The target was a BsuPI-related putative proteinase inhibitor from Alkaliphilus, possibly one domain of it: MKLVGGYEKESNGIEINFQLENMLNNSVSLTFPSGQQYEIYIVNDGGEEVYRYSEDRFFTMAMMMKQLEPGERLSWKEVWNYTNKAGQKLTNGQYKVYVELKAMADDPGIVSRSNLQLTLELNI

The starting design was a 66-residue minibinder: QRLGTVVLAYDPDDDDGDDDDDGDYEIEEFRVPESVLRRHGFDFSRSRRLDRRQVRLIKRILRELQ

Predicted structure:
């Protein structure tokens, strides 16, 4: 199983869509240690982080367990409006979008950390 | 006016807001002015994780803001 996704460009931002499907023949159990199911951060070509999903959010301390049967899918979407942390609208440039599920698999031999990570290339 | 976001993981059928259930949860996001959050002692530079008491307080604040 592998976290996959992409984005749709719009005039004032992007919509990032990502999903995890159990392509195995057995159930997979995932544990999310808090209400934060994922992290998204965006870095410019100079290595500066311009966006982080969790930066302006509070999350419950609730442990959530998800069991995925074969063929089941979890899906998410988030929007970034091309704005850096100071509120400035970003112009043309190259960016990398990093998406990480904040989950732990019960069997790391079946699901590794890299299976829960996704990197997208973005040009504005 | 800057907004913060509160992400609640809760069972929508559970009125008392107890978050120690291990079953399926709904995730809801609420936008709250940062000034309101700071007035009630919530600070993004510290822990962004909410315990049971803090979740109850947040829920009360959200009802008052609507």
């Amino acid at each position: 199983m592998k976290l996959v996704g992409g984005y749709e460009k719009e005039s004032n931002g992007i919509e990032i869509n990502f999903q995890l499907e159990n392509m195995l023949n057995n159930s997979v159990s995932l544990t999310f240690p808090s209400g934060q199911q994922y992290e998204i951060y965006i870095v410019n070509d100079g290595g500066e982080e311009v966006y982080r999903y969790s930066e302006d959010r509070f999350f419950t301390m609730a442990m959530m367990m998800k069991q995925l049967e074969p063929g089941e899918r979890l899906s998410w979407k988030e929007v970034w409006n091309y704005t850096n942390k100071a509120g400035q609208k970003l112009t043309n440039g190259q960016y990398k979008v990093y998406v990480e599920l904040k989950a732990m698999a019960d069997d790391p031999g079946i699901v590794s950390r890299s299976n829960l990570q996704l990197t997208l290339e973005l040009n504005i | 006016q800057r907004l913060g976001t509160v992400v609640l993981a809760y069972d929508p059928d559970d009125d008392d807001g107890d978050d120690d259930d291990d079953g399926d949860y709904e995730i809801e996001e609420f936008r709250v002015p940062e000034s309101v959050l700071r007035r009630h002692g919530f600070d993004f530079s510290r822990s962004r994780r909410l315990d049971r008491r803090q979740v109850r307080l947040i829920k009360r604040i959200l009802r008052e803001l609507q």

The site comprised two stretches of target loop, Ser34 to Gln36 and Tyr53 to Ala62, plus Met64 on a strand. All structures and outcomes here are a structural model's predictions, plausible but untested. Each step altered the template, the best binder so far, which at first had no reliable docked position.

Step 1 made D22N and R48K in binder loops and E29Q in the second strand, none with assignable contacts. The variant was inferior by the score. It also lacked a settled pose, leaving the loss unexplained.

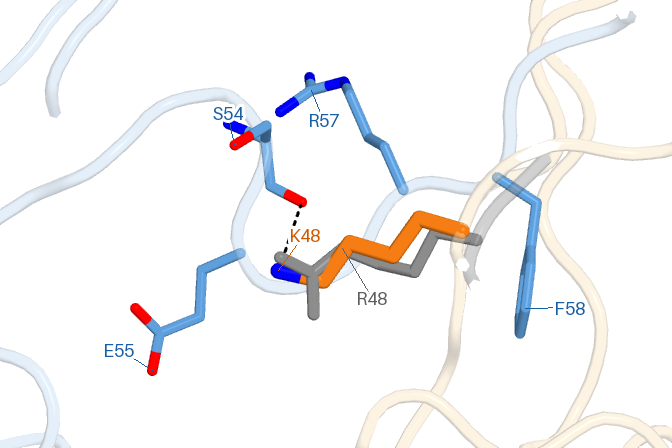
R48K beside target Ser54, Glu55, Arg57 and Phe58, with old side chains gray, new ones orange and the target blue. In every panel, a dashed line is a polar contact in that particular model; some don't hold up in repeat predictions, and the text doesn't count them.

In step 2, F44Q replaced a loop aromatic with no known partner. The model made binding less likely, and again offered no dependable complex to explain why.

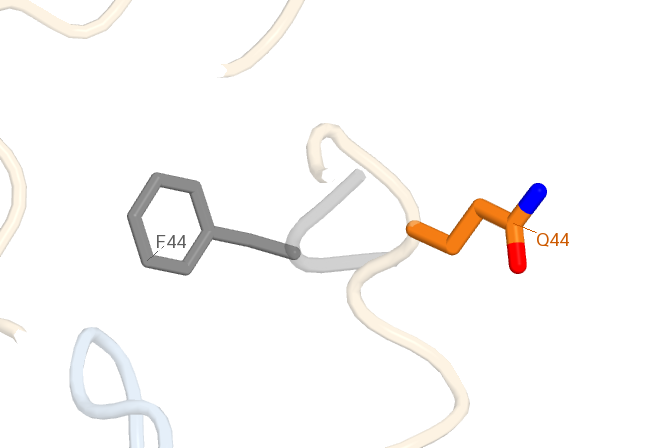
F44Q, with the old binder laid onto the new pose and no target residue near enough to draw.

Step 3 changed two loop arginines, likewise without defined contacts, through R46K and R49F. This design was superior by the score and became the template. It now docked, with Phe49 against the target's Ser34, Phe59 and Met61, while Lys46 made no lasting contact. An aromatic ring suits that largely nonpolar patch and probably drove the gain, though it was not tested alone.

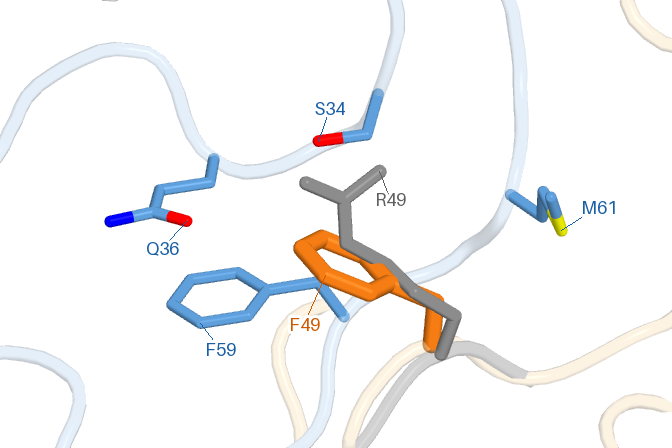
R49F with target Ser34, Gln36, Phe59 and Met61.

Step 4 combined L8Y, I27R and R48A. On the binder's strands, Leu8 had grazed target Thr60, and Ile27 had rested on Gln37 and Met64. Arg48 had lain against Glu55 and Phe58, hydrogen bonding to the backbone of Ser54 and Glu55 and pairing its main chain with Phe59. Binding became far less likely, by the model. The pose dissolved, perhaps because alanine cannot reach those backbone groups, or because a charge replaced nonpolar Ile27.

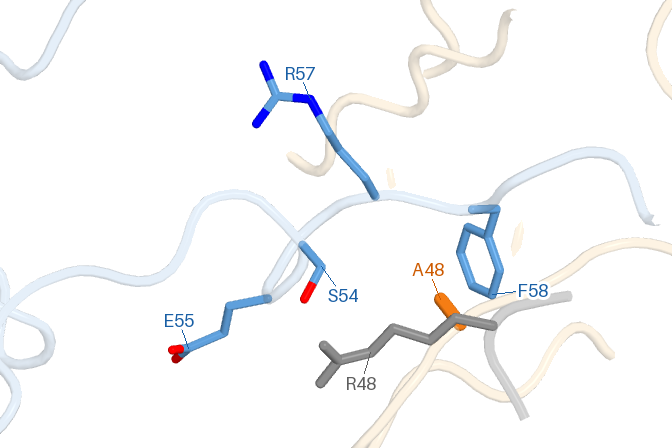
R48A, laid onto the earlier pose, with target Ser54, Glu55, Arg57 and Phe58.

Step 5 paired R48K, at that same arginine, with L50Q. Loop residue Leu50 had nestled against target Phe58 and Phe59, with main-chain hydrogen bonds to Phe59 and Met61. The score judged the pair far inferior. No reliable pose survived; a polar amide is plausibly a poor neighbor for two phenyl rings, though the lysine may share the blame.

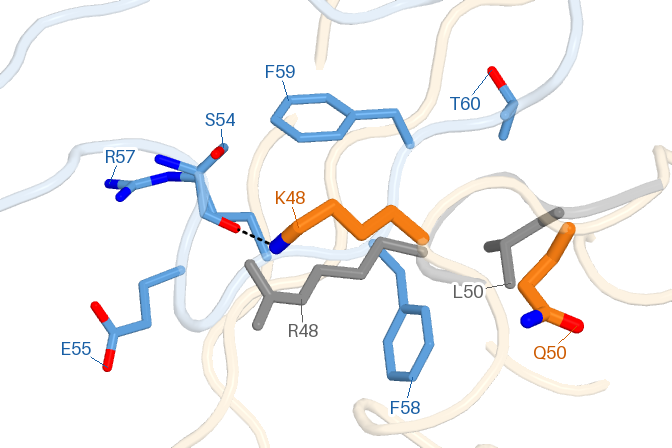
R48K and L50Q with target Ser54, Glu55 and Arg57 to Thr60.

Step 6 tried Q54R in the binder's second helix, where the glutamine had no regular partner. The score was essentially unchanged, and the template stayed. The arginine found no partner either.

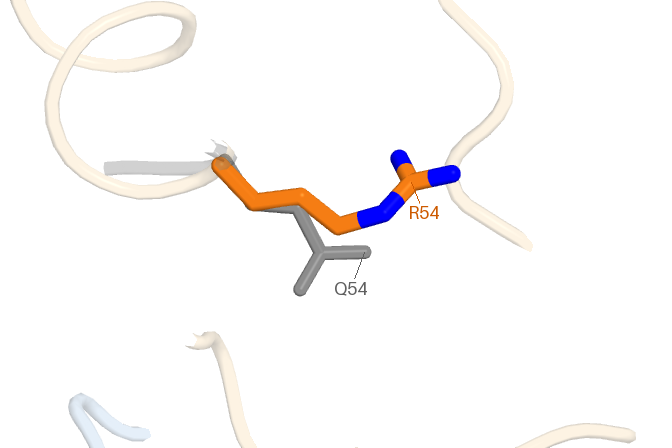
Q54R, with no target residue near enough to draw.

In step 7, R48K was joined by F42L, at a loop residue that had leaned on target Phe58. The variant was less likely to bind, by the model. Leu42 still met Phe58, and Lys48 kept the hydrogen bonds but lay against Ser54 instead of Glu55 and Phe58. Either smaller side chain may have covered the target less well.

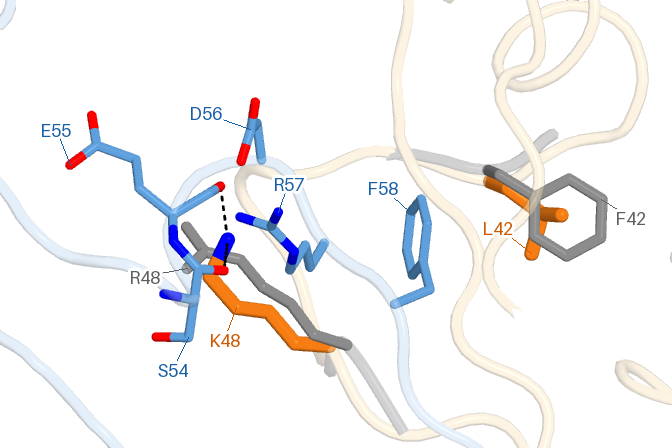
R48K and F42L with target Ser54 to Phe58.

Step 8 made D19E, at a binder loop position with no persistent target contact. Predicted binding was about as likely as before, so it was not kept. Glutamate preserved the charge and also stayed clear of the interface.

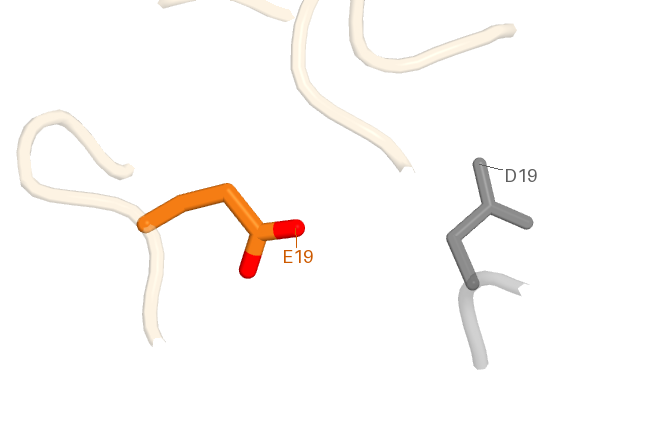
D19E, with the old binder laid onto the new pose and no target residue near enough to draw.

Step 9 brought L37K and F49Y. Leu37, in the binder's first helix, had touched target Phe58, and Phe49 had covered Ser34, Phe59 and Met61. The result was far inferior by the score. The model could no longer place the binder, possibly because both changes put polar groups against greasy surfaces.

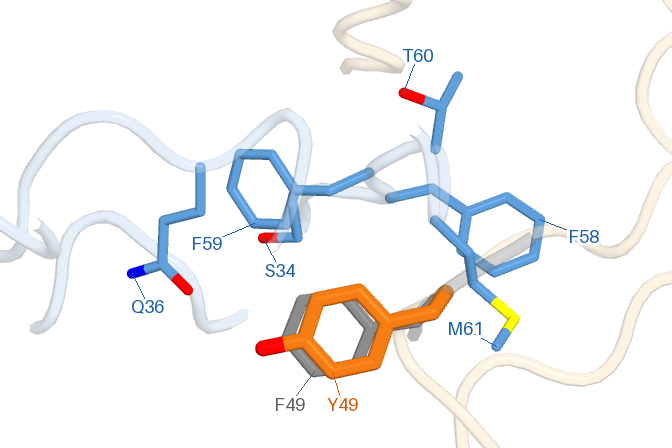
F49Y with target Ser34, Gln36 and Phe58 to Met61.

Step 10, D51N, neutralized a binder loop aspartate that had no steady partner. The score hardly moved, and the template stood. Asn51 only brushed target Met61, apparently too lightly to matter.

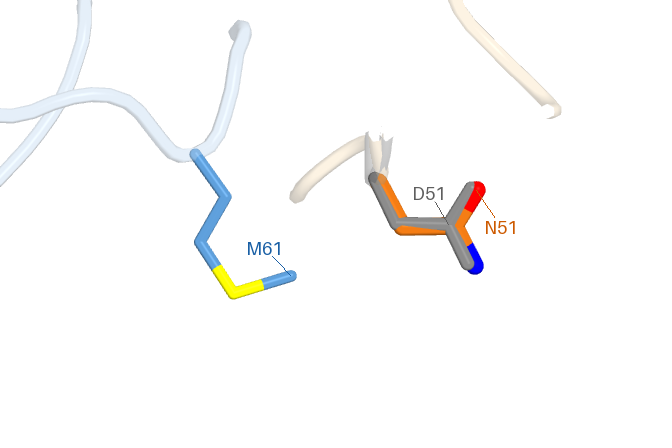
D51N with target Met61.

Step 11 made T5Y, F44L and R48S. Thr5, in the binder's first strand, had paired its backbone with target Asp56 and Phe58 and touched Arg57. Phe44 had lain across all three, and Arg48 had held the Ser54 and Glu55 backbone. By the model, this design was much less likely to bind. Its pose was undefined; a bulky tyrosine may have crowded the strand pairing, and serine lacks arginine's reach.

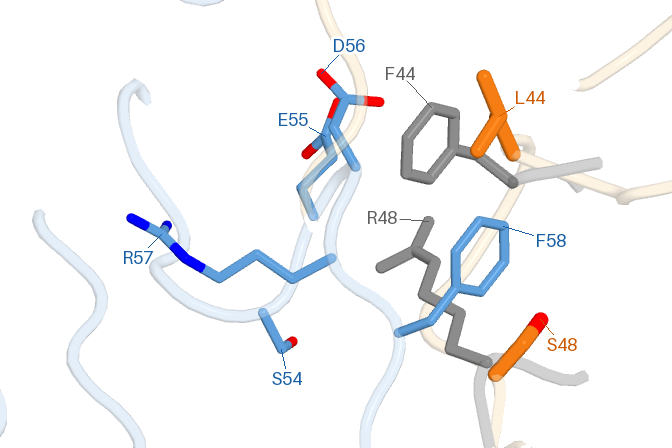
R48S and F44L with target Ser54 to Phe58.

Step 12 combined G4I, F44L and Q54R. Gly4, in the first strand, had just skimmed target Asp56, Phe44 had spanned Asp56 to Phe58, and Gln54 had been free. The design was far superior by the score and became the template. Ile4 and Leu44 both sat against Asp56 and Phe58, while Arg54 made no firm contact. Binder Arg2 gained a salt bridge to Asp56, and Glu29 lost its links to Tyr53 and Arg57. Isoleucine favors strands and adds nonpolar surface where glycine had none, making it a likely contributor, but it was never isolated.

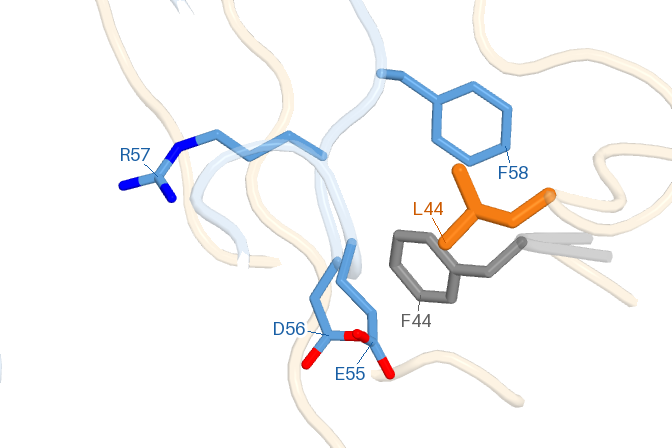
F44L with target Glu55 to Phe58.

Step 13 was V7Q alone, in the first strand. The valine had touched target Arg57 and Phe59, with main-chain bonds to Phe58 and Thr60. The model rated binding more likely, and the change was carried forward. Gln7 kept the Phe58 pairing, lay along Gly35, Phe59 and Thr60, and hydrogen bonded to the backbone of Gly35 and Thr60. Its longer, polar side chain seemed to tie the two target loops together. Binder Tyr25 also reached Ala62, while Ala9 gave up Met64.

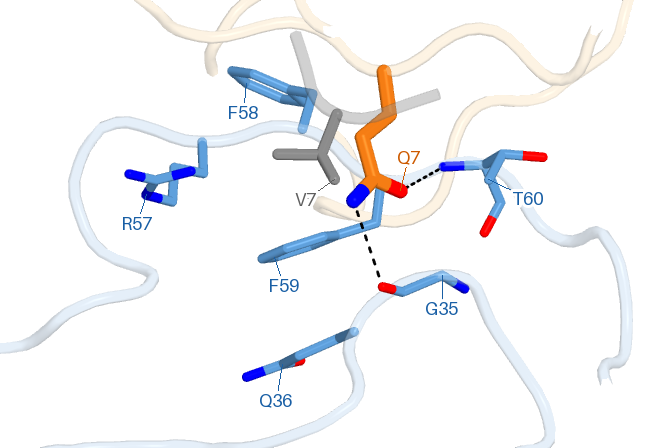
V7Q with target Gly35, Gln36 and Arg57 to Thr60.

Step 14 made L50M and R54E. Leu50 had rested on target Phe58 and Phe59, and binder Arg54 now grazed Phe58. By the score, the variant was far inferior. Met50 kept leucine's contacts and added a main-chain bond to Met61, Glu54 had no steady partner, and Gln7 shifted away from Gly35. That shift, or the reversed charge, may have mattered, but the contacts hardly explain so large a drop.

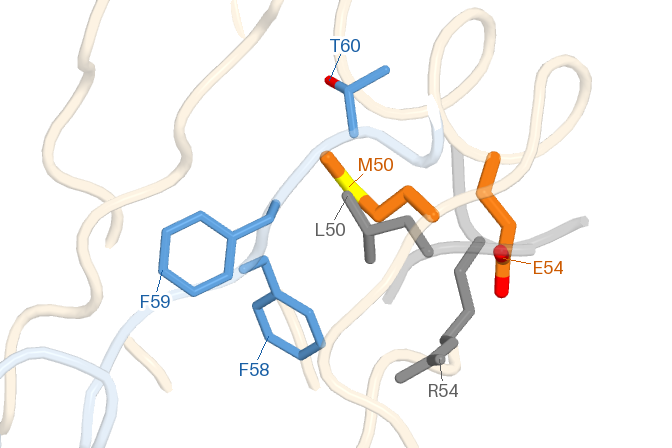
L50M and R54E with target Phe58, Phe59 and Thr60.

Step 15 comprised Q7V, F49R and R56E. Gln7 had bridged target Gly35 and Thr60, Phe49 had covered its patch, and binder Arg56, in the second helix, had no stable contact. Modelled binding was far less likely. Val7 resumed its old contacts, Arg49 touched only Met61, and Glu56 stayed free. Losing both the bridge and the ring probably accounted for much of this, consistent with steps 3 and 13.

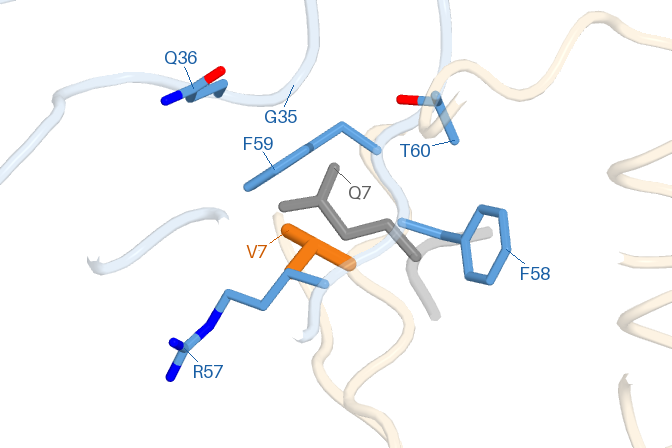
Q7V with target Gly35, Gln36 and Arg57 to Thr60.

Step 16 made Q7M and R48M, where both old side chains had hydrogen bonded to target backbone, at Gly35 and Thr60 and at Ser54 and Glu55 respectively. The score found it far inferior. Both methionines kept main-chain pairing, with Met7 against Phe58 and Phe59 and Met48 against Ser54, but the side-chain hydrogen bonds were gone. Length without a polar tip was apparently insufficient at one or both positions.

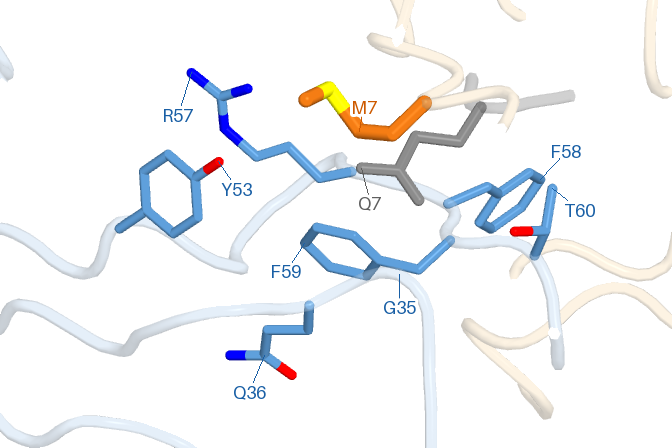
Q7M with target Gly35, Gln36, Tyr53 and Arg57 to Thr60.

The best design came from step 13 and carried G4I, V7Q, F44L, R46K, R49F and Q54R. It was far superior to the start by the score, with a confidently predicted interface: QRLITVQLAYDPDDDDGDDDDDGDYEIEEFRVPESVLRRHGFDLSKSRFLDRRRVRLIKRILRELQ

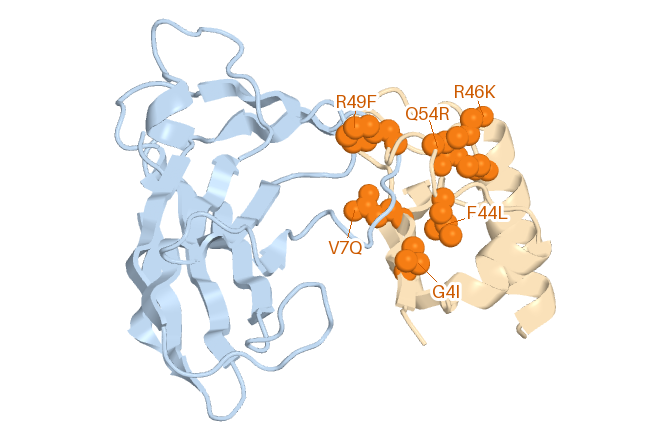
The final complex, target pale blue and binder pale orange, with side chains that differ from the start as orange spheres.

The predictions favored a binder that pairs backbone with the target's Asp56 to Phe59 from two sides, through Thr5 and Gln7 on one and Arg48 and Leu50 on the other. They favored nonpolar binder residues around target Phe58 (Ile4, Phe42, Leu44 and Leu50), and Phe49 over Ser34, Phe59 and Met61. Exposed target backbone was best met by long hydrogen-bonding side chains, Gln7 and Arg48. Every variant that replaced Arg48 fared worse, although it was never changed alone. Polar or charged groups at binder positions 37, 49 and 50 also appeared best avoided, on similarly mixed evidence, whereas single changes at the peripheral positions 19, 51 and 54 made little difference.